# Side-chain swaps in a minibinder against a Streptomyces ferredoxin

The target, a ferredoxin from Streptomyces, presents a site where aromatic and aliphatic side chains lie among charged groups and exposed backbone. A binder must cover the nonpolar surface while leaving the polar groups either solvated or paired.

Target sequence: MTWHIEVDQRACMGAGLCNGNLPDRFRLVGGKAEPTETGIEPDEDVLDAADYCPYRAIRITDMATGESLAAAD

Starting minibinder, 76 residues: SEEERRRRMKRLMKMMKKKQDELLEEAKRTGKPEEAAERFWRFGEEQIKKEGSEEDMRRIFKEYFKAILKLLAKLQ

This is the structural model for those sequences.
């Protein structure tokens, strides 16, 4: 089962909380976050990062079901 | 310890996100975004006093405050 991870580049303002807490999952590129891998096995810590993003910029989709597990506003 | 610091940071982020969501929803219902921003600021300052005044915790608070200001501006 695979999750797809995106960071909405228009919403992300480069707070760096996601890469600070999960440096193996996110990196800062050009002042904004990007996932290190866009397809990962389910990882609850990545859900936490998306939930706690102050700009709501992290999107997670369950690729087996198409279900949105975290959505940007 | 580094582990304890990360636990405190995660607790703070969870509290800030929950309060941000609550005040944003309240501002949508009441039409008072400036009041919501003021209440968020006061809430954050109280939490920082309780948790200790570490640089990382103040940075987290400031990021959530900037974010709620941006979200509240979209309501206007």
């Amino acid at each position: 089962m695979t999750w797809h991870i995106e960071v909405d580049q228009r919403a992300c303002m480069g707070a760096g909380l996601c890469n600070g807490n999960l440096p193996d999952r996110f990196r800062l590129v050009g002042g904004k976050a990007e996932p290190t891998e866009t397809g990962i096995e389910p990882d609850e810590d990545v859900l936490d990062a998306a939930d706690y993003c102050p700009y709501r910029a992290i999107r997670i989709t369950d690729m087996a079901t198409g279900e949105s597990l975290a959505a940007a506003d | 310890s580094e582990e304890e610091r990360r636990r405190r940071m995660k607790r703070l982020m969870k509290m800030m996100k929950k309060k941000q969501d609550e005040l944003l929803e309240e501002a949508k219902r009441t039409g008072k975004p400036e009041e919501a921003a003021e209440r968020f600021w006061r809430f954050g300052e109280e939490q920082i006093k309780k948790e200790g005044s570490e640089e990382d915790m103040r940075r987290i608070f400031k990021e959530y405050f900037k974010a709620i200001l941006k979200l509240l501006a979209k309501l206007q």

All structures and effects described here come from computation, and none from experiment. Each variant is built on and compared with the working design, the best one up to that point.

## E63→W/Y64→V

There is reason to expect that E63→W/Y64→V makes binding weaker. In helix 3, an acid becomes a bulky aromatic residue and the neighbouring tyrosine becomes a small, branched one. Neither this variant nor the starting design can be placed reliably on the target, so contacts cannot explain the loss. Both swaps are dropped.

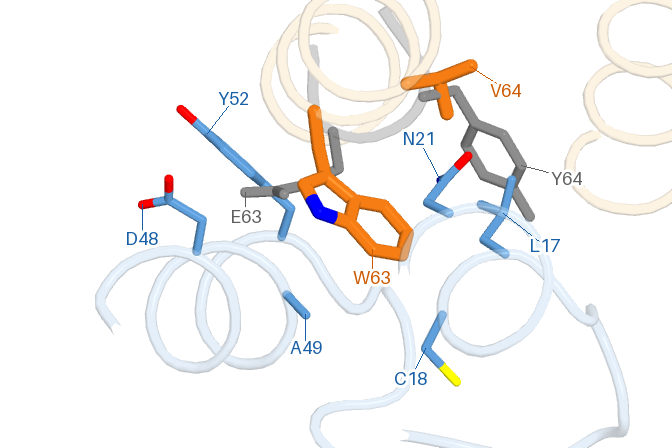
E63→W/Y64→V, with the old binder laid onto the new pose, shows old side chains in gray, new ones in orange and target residues, including L17, N21 and Y52, in blue. Throughout, dashed lines are the polar contacts of just the one model drawn; the discussion ignores those that don't recur across predictions.

## K32→R

The predicted outcome of K32→R for engagement of the target is no change. This loop swap conserves the positive charge, and the binding geometry stays uncertain. The starting sequence remains the working design.

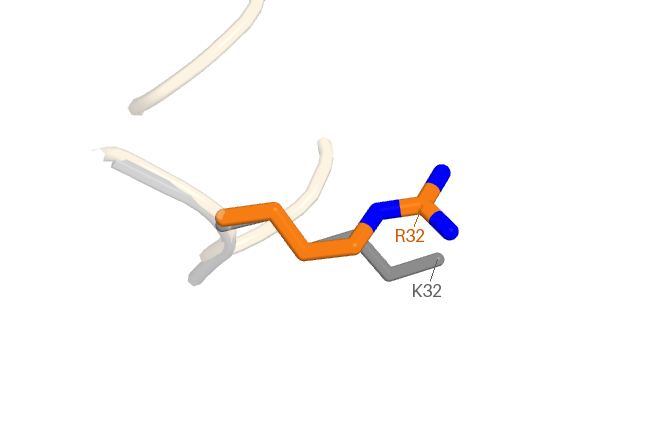
K32→R, with no target residue close enough to draw.

## K66→D

If we introduce K66→D, we can expect tighter binding. The binder now adopts a credible pose, with D66 of helix 3 grazing target Y55. So slight a contact explains little, and the charge reversal may instead act through broader electrostatics. D66 is carried forward.

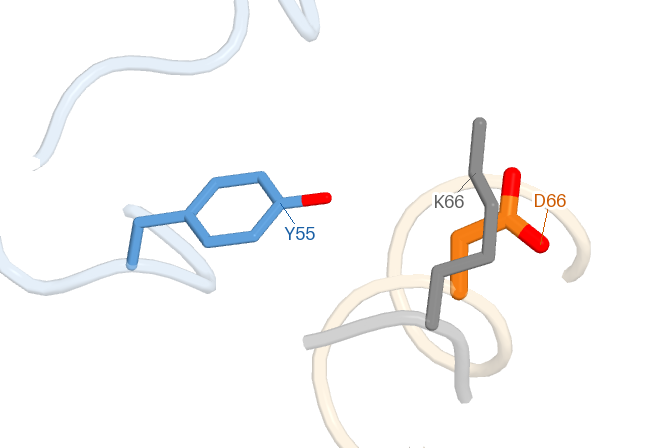
K66→D beside target Y55.

## K70→H

The K70→H swap boosts predicted affinity and is kept. Both residues lie against target M13 and Y55 from helix 3, while elsewhere binder K17 gains a hydrogen bond to the backbone of target D51. Since position 70 keeps its partners, the benefit may come from a small shift in how the binder sits.

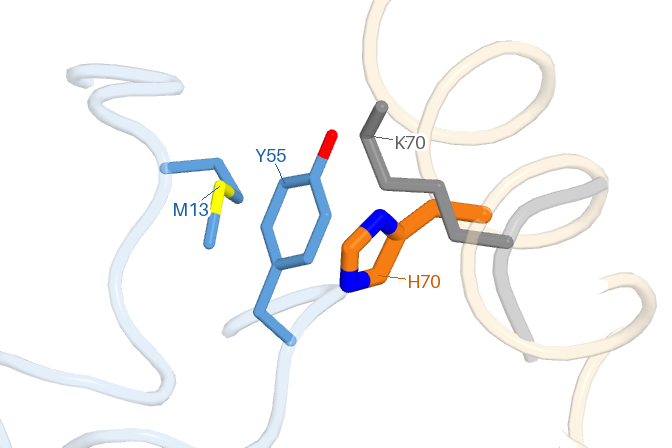
K70→H beside target M13 and Y55.

## F61→A

Due to F61→A, the modelled interaction is reinforced. Neither residue at this helix 3 position holds a contact with the target, but binder K17 comes to rest on target P54 and gives up its bond to the target D51 backbone. Removing a large ring may let the helices settle differently. A61 joins the working design.

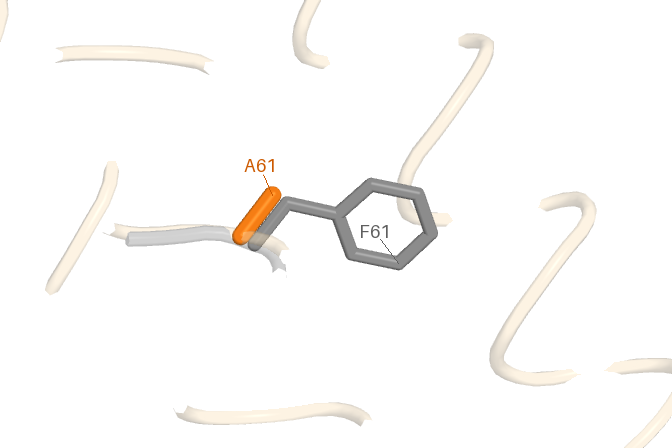
F61→A, with no target residue near enough to show.

## A67→M

With A67→M in place, the binder is predicted to underperform the working design by a wide margin. A67, in helix 3, fits against target P54 and Y55, whereas the methionine variant has no dependable pose. The likely reason is that this close approach leaves room for little more than a methyl group. Alanine stays.

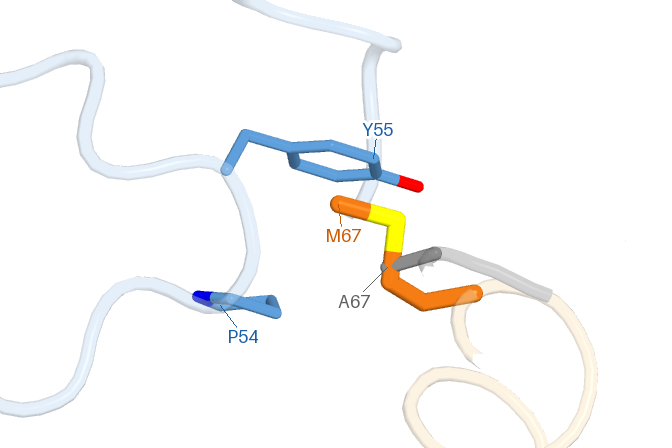
A67→M with target P54 and Y55.

## E2→M/R6→H

There is reason to expect that E2→M/R6→H strengthens binding. Neither helix 1 position engages the target steadily before or after, but farther along the helix, binder M13 gains a nonpolar contact with target L17. The effect seems indirect and cannot be assigned to either swap alone. Both are carried forward.

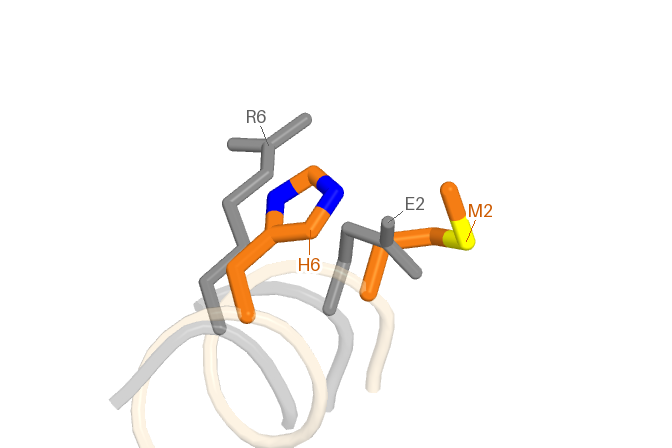
E2→M/R6→H, with no target residue within drawing range.

## M9→A

The computed outcome of M9→A is unchanged engagement. Neither methionine nor alanine at this helix 1 position makes lasting contact with the target, which probably explains why shortening it is tolerated. The working design keeps M9.

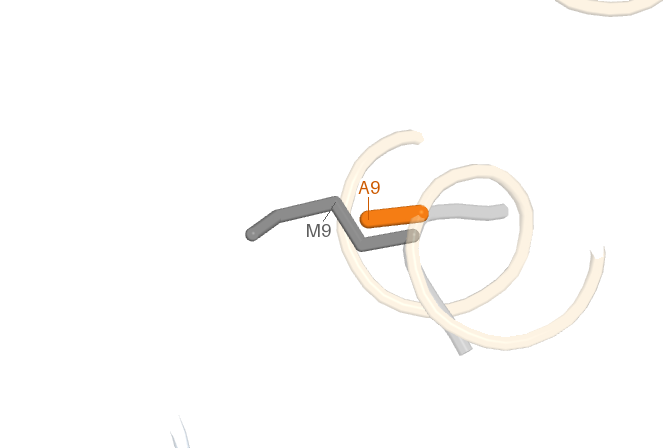
M9→A, with no target residue close enough to appear.

## S53→G/E63→L

If we introduce S53→G/E63→L, the prediction is looser binding. Binder position 53, in a loop, has no stable target partner in either form. In helix 3, E63 rests on target A15, and leucine reaches target L17 as well, so the contacts do not explain the loss. A more flexible loop or the missing charge could be responsible, and neither swap is kept.

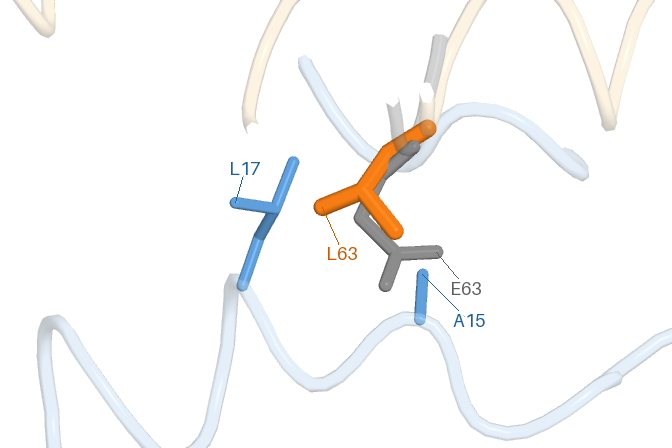
E63→L beside target A15 and L17.

## L71→N

The L71→N swap compromises predicted affinity. L71 of helix 3 only brushes target P54. Asparagine forms a hydrogen bond to that proline's backbone, while binder Q20 loses its own bond there. The new bond thus replaces an existing one, and may not repay the cost of putting an amide where a nonpolar side chain sat. Leucine is retained.

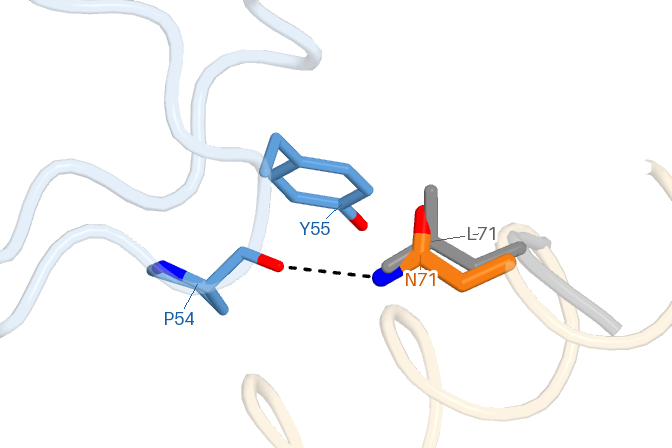
L71→N beside target P54 and Y55.

## K32→R in the updated working design

Under K32→R, the modelled interaction is undisturbed. With the pose now defined, neither lysine nor arginine in this loop shows a persistent target contact, consistent with the earlier neutral result. K32 stays.

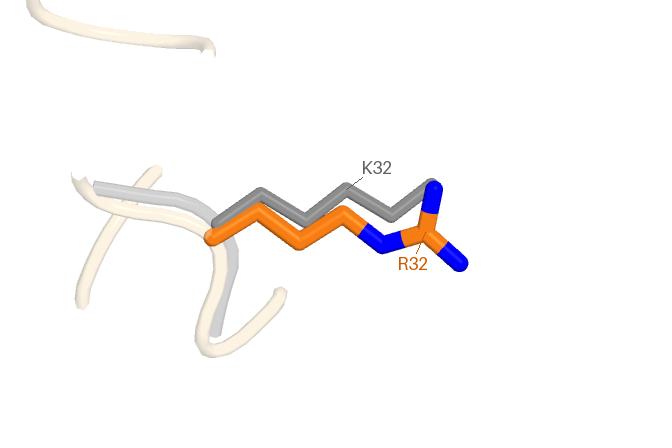
K32→R, with no target residue near enough to include.

## Q20→L/P33→F

With Q20→L/P33→F in place, the binder is predicted to outbind the working design by a large margin. In helix 1, position 20 trades its hydrogen bond to the target P54 backbone for a light touch on that residue. Position 33, in helix 2, has no regular target contact either way.

Other helix 1 contacts also change. Binder H6 gains a hydrogen bond to the backbone of target N21, and binder M13 settles against the same asparagine. Binder K17 regains its bond to the target D51 backbone and stops leaning on target R56, a like charge. Leucine favors helices, and replacing proline can change how a helix begins, so either swap might reseat the bundle. Both are kept, with their contributions unresolved.

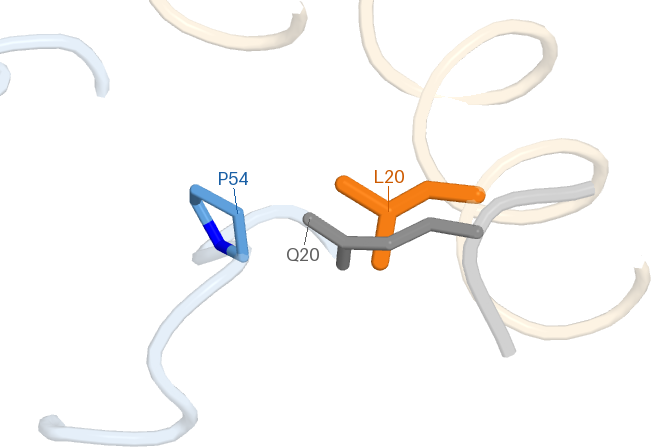
Q20→L beside target P54.

## K10→E

There is reason to expect that K10→E makes binding much weaker. K10, in helix 1, only skims target N21 and Y52, yet with glutamate the binder can no longer be placed with confidence. Those faint contacts hardly account for the loss, and repulsion from this acid-rich target is a plausible cause. The swap is discarded.

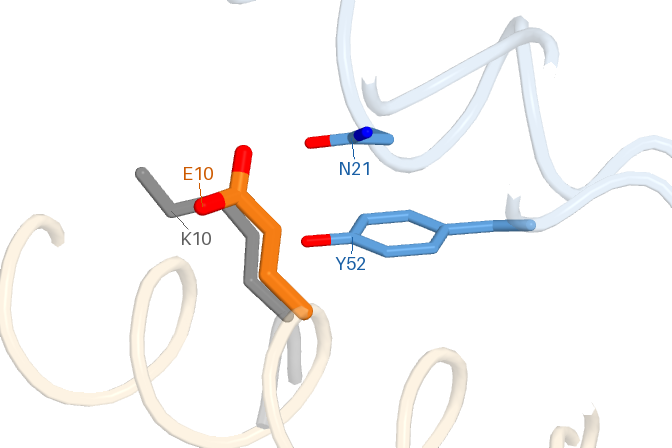
K10→E, with the variant laid onto the earlier design's pose, near target N21 and Y52.

## L71→M

The expected outcome of L71→M for engagement is no change. Leucine lightly touches target P54 and Y55, whereas methionine lies more fully against Y55 alone. Taken with the asparagine result, this suggests that nonpolar character matters more here than exact shape. The working design keeps L71.

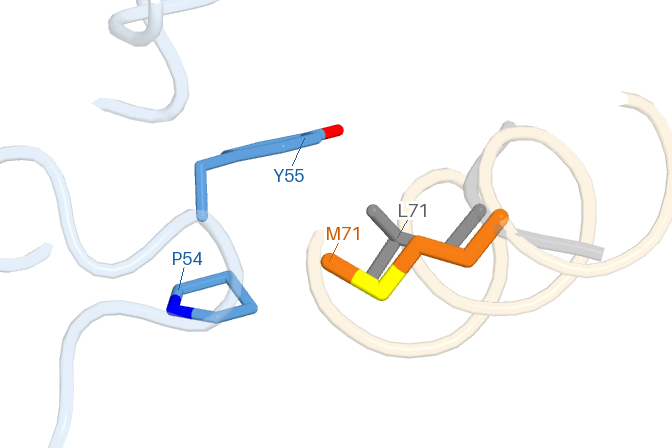
L71→M beside target P54 and Y55.

## H6→N/M13→I

If we introduce H6→N/M13→I into helix 1, we can expect looser binding. H6 hydrogen-bonds to both the backbone and side chain of target N21, and the shorter asparagine holds no such contact. Binder M13 spans target L17, N21 and Y52, but the branched isoleucine reaches only Y52. Binder E63 also loses contact with target L17. Reduced reach at either position could explain the result, and both swaps are rejected.

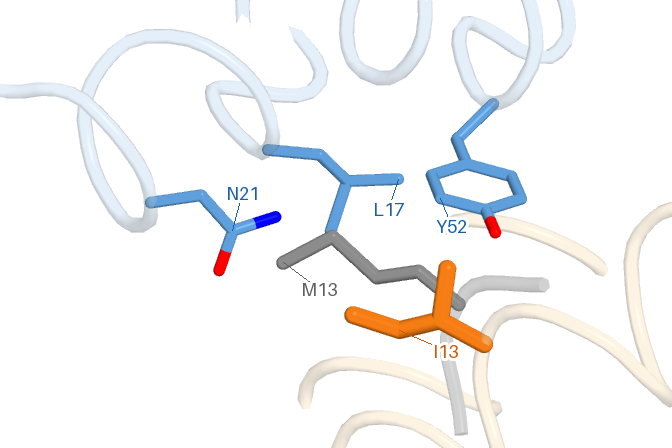
Binder M13→I beside target L17, N21 and Y52.

## H70→K

The H70→K swap spares predicted affinity. Lysine keeps the contact with target Y55 but loses that with target M13. Histidine's earlier advantage does not recur, which suggests that it depends on the rest of the binder. H70 remains.

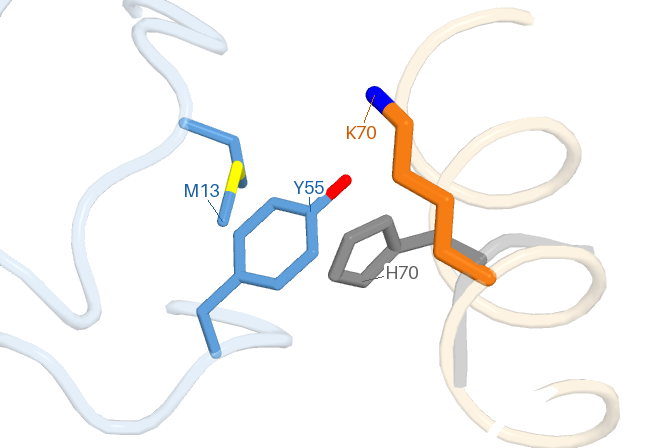
H70→K beside target M13 and Y55.

## H70→F

After H70→F, the computed interaction is about as strong as before. Phenylalanine covers target M13 and Y55 as histidine does, while binder K10 and L20 sit more closely against target N21 and P54, respectively. These additions bring no clear benefit, and histidine's polar ring atoms seem dispensable. The swap is not adopted.

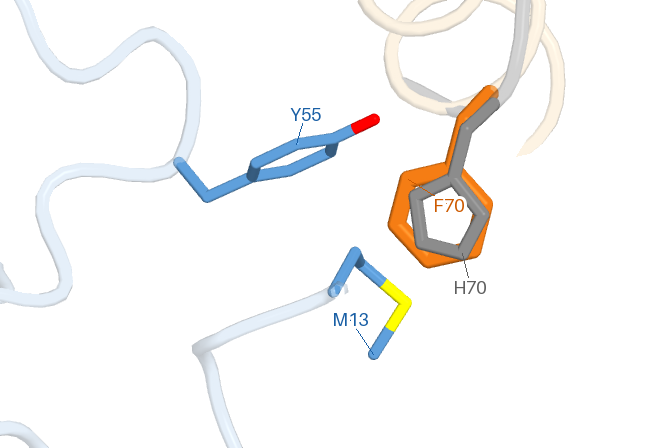
H70→F beside target M13 and Y55.

## Y64→I

With Y64→I in place, the binder is predicted to fall far short of the working design. From helix 3, Y64 lies against target L17 and P54 and hydrogen-bonds to the backbone of target Y52. Isoleucine has neither the ring nor the hydroxyl, which probably explains why the pose becomes unreliable. The earlier loss with valine agrees, although that variant also changes position 63. Tyrosine stays.

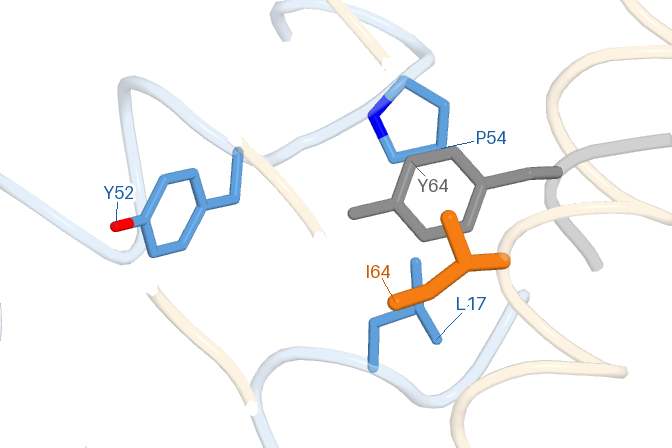
Y64→I with target L17, Y52 and P54.

## K14→M

There is reason to expect that K14→M makes binding neither stronger nor weaker. Both side chains lie along target Y52 from helix 1, suggesting that the contact relies on lysine's hydrocarbon stem more than its charge. Binder K10 also fits more snugly against target N21, without evident gain. K14 is retained.

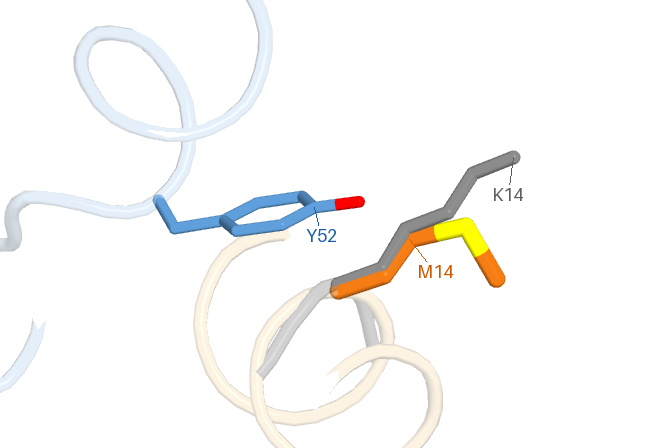
K14→M beside target Y52.

## E2→M/R6→H/Q20→L/P33→F/F61→A/K66→D/K70→H

The best design overall combines these swaps. It has a confidently modelled interface and is predicted to bind far better than the starting design.

Final sequence: SMEERHRRMKRLMKMMKKKLDELLEEAKRTGKFEEAAERFWRFGEEQIKKEGSEEDMRRIAKEYFDAILHLLAKLQ

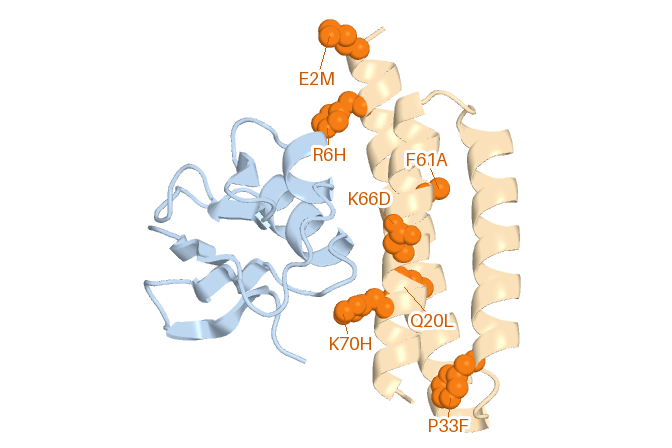
The whole final complex, with the target in pale blue, the binder in pale orange and side chains that differ from the start as orange spheres.

## What the target wants from a binder

The predictions favor an interface built from helices 1 and 3 that combines nonpolar packing with hydrogen bonds to the target backbone. On helix 3, the clearest preferences are tyrosine at 64, which meets target L17, P54 and the Y52 backbone, and a small residue at 67, against target P54 and Y55. Binder I60 and E63 help cover target L17, with E63 also reaching target A15. In the final design, position 70 accepts histidine, lysine or phenylalanine against target Y55, and position 71 accepts leucine or methionine.

On helix 1, the predictions favor histidine at 6, bonded to target N21, together with a long, flexible methionine at 13, and lysine over glutamate at 10. Either lysine or methionine at 14 can lie along target Y52. Binder K17 bonds to the target D51 backbone, and binder D21 forms a salt bridge with target R56, although no variant tests either position. Positions with little or no direct contact also matter, with D66, A61 and the pairs M2/H6 and L20/F33 all favored.

The swaps most strongly disfavored are those that add bulk at 67, remove the tyrosine at 64 or put an acid at 10. Asparagine at 71 and the paired changes S53→G/E63→L and H6→N/M13→I are also best avoided. An added contact or hydrogen bond does not by itself improve predicted binding at this site.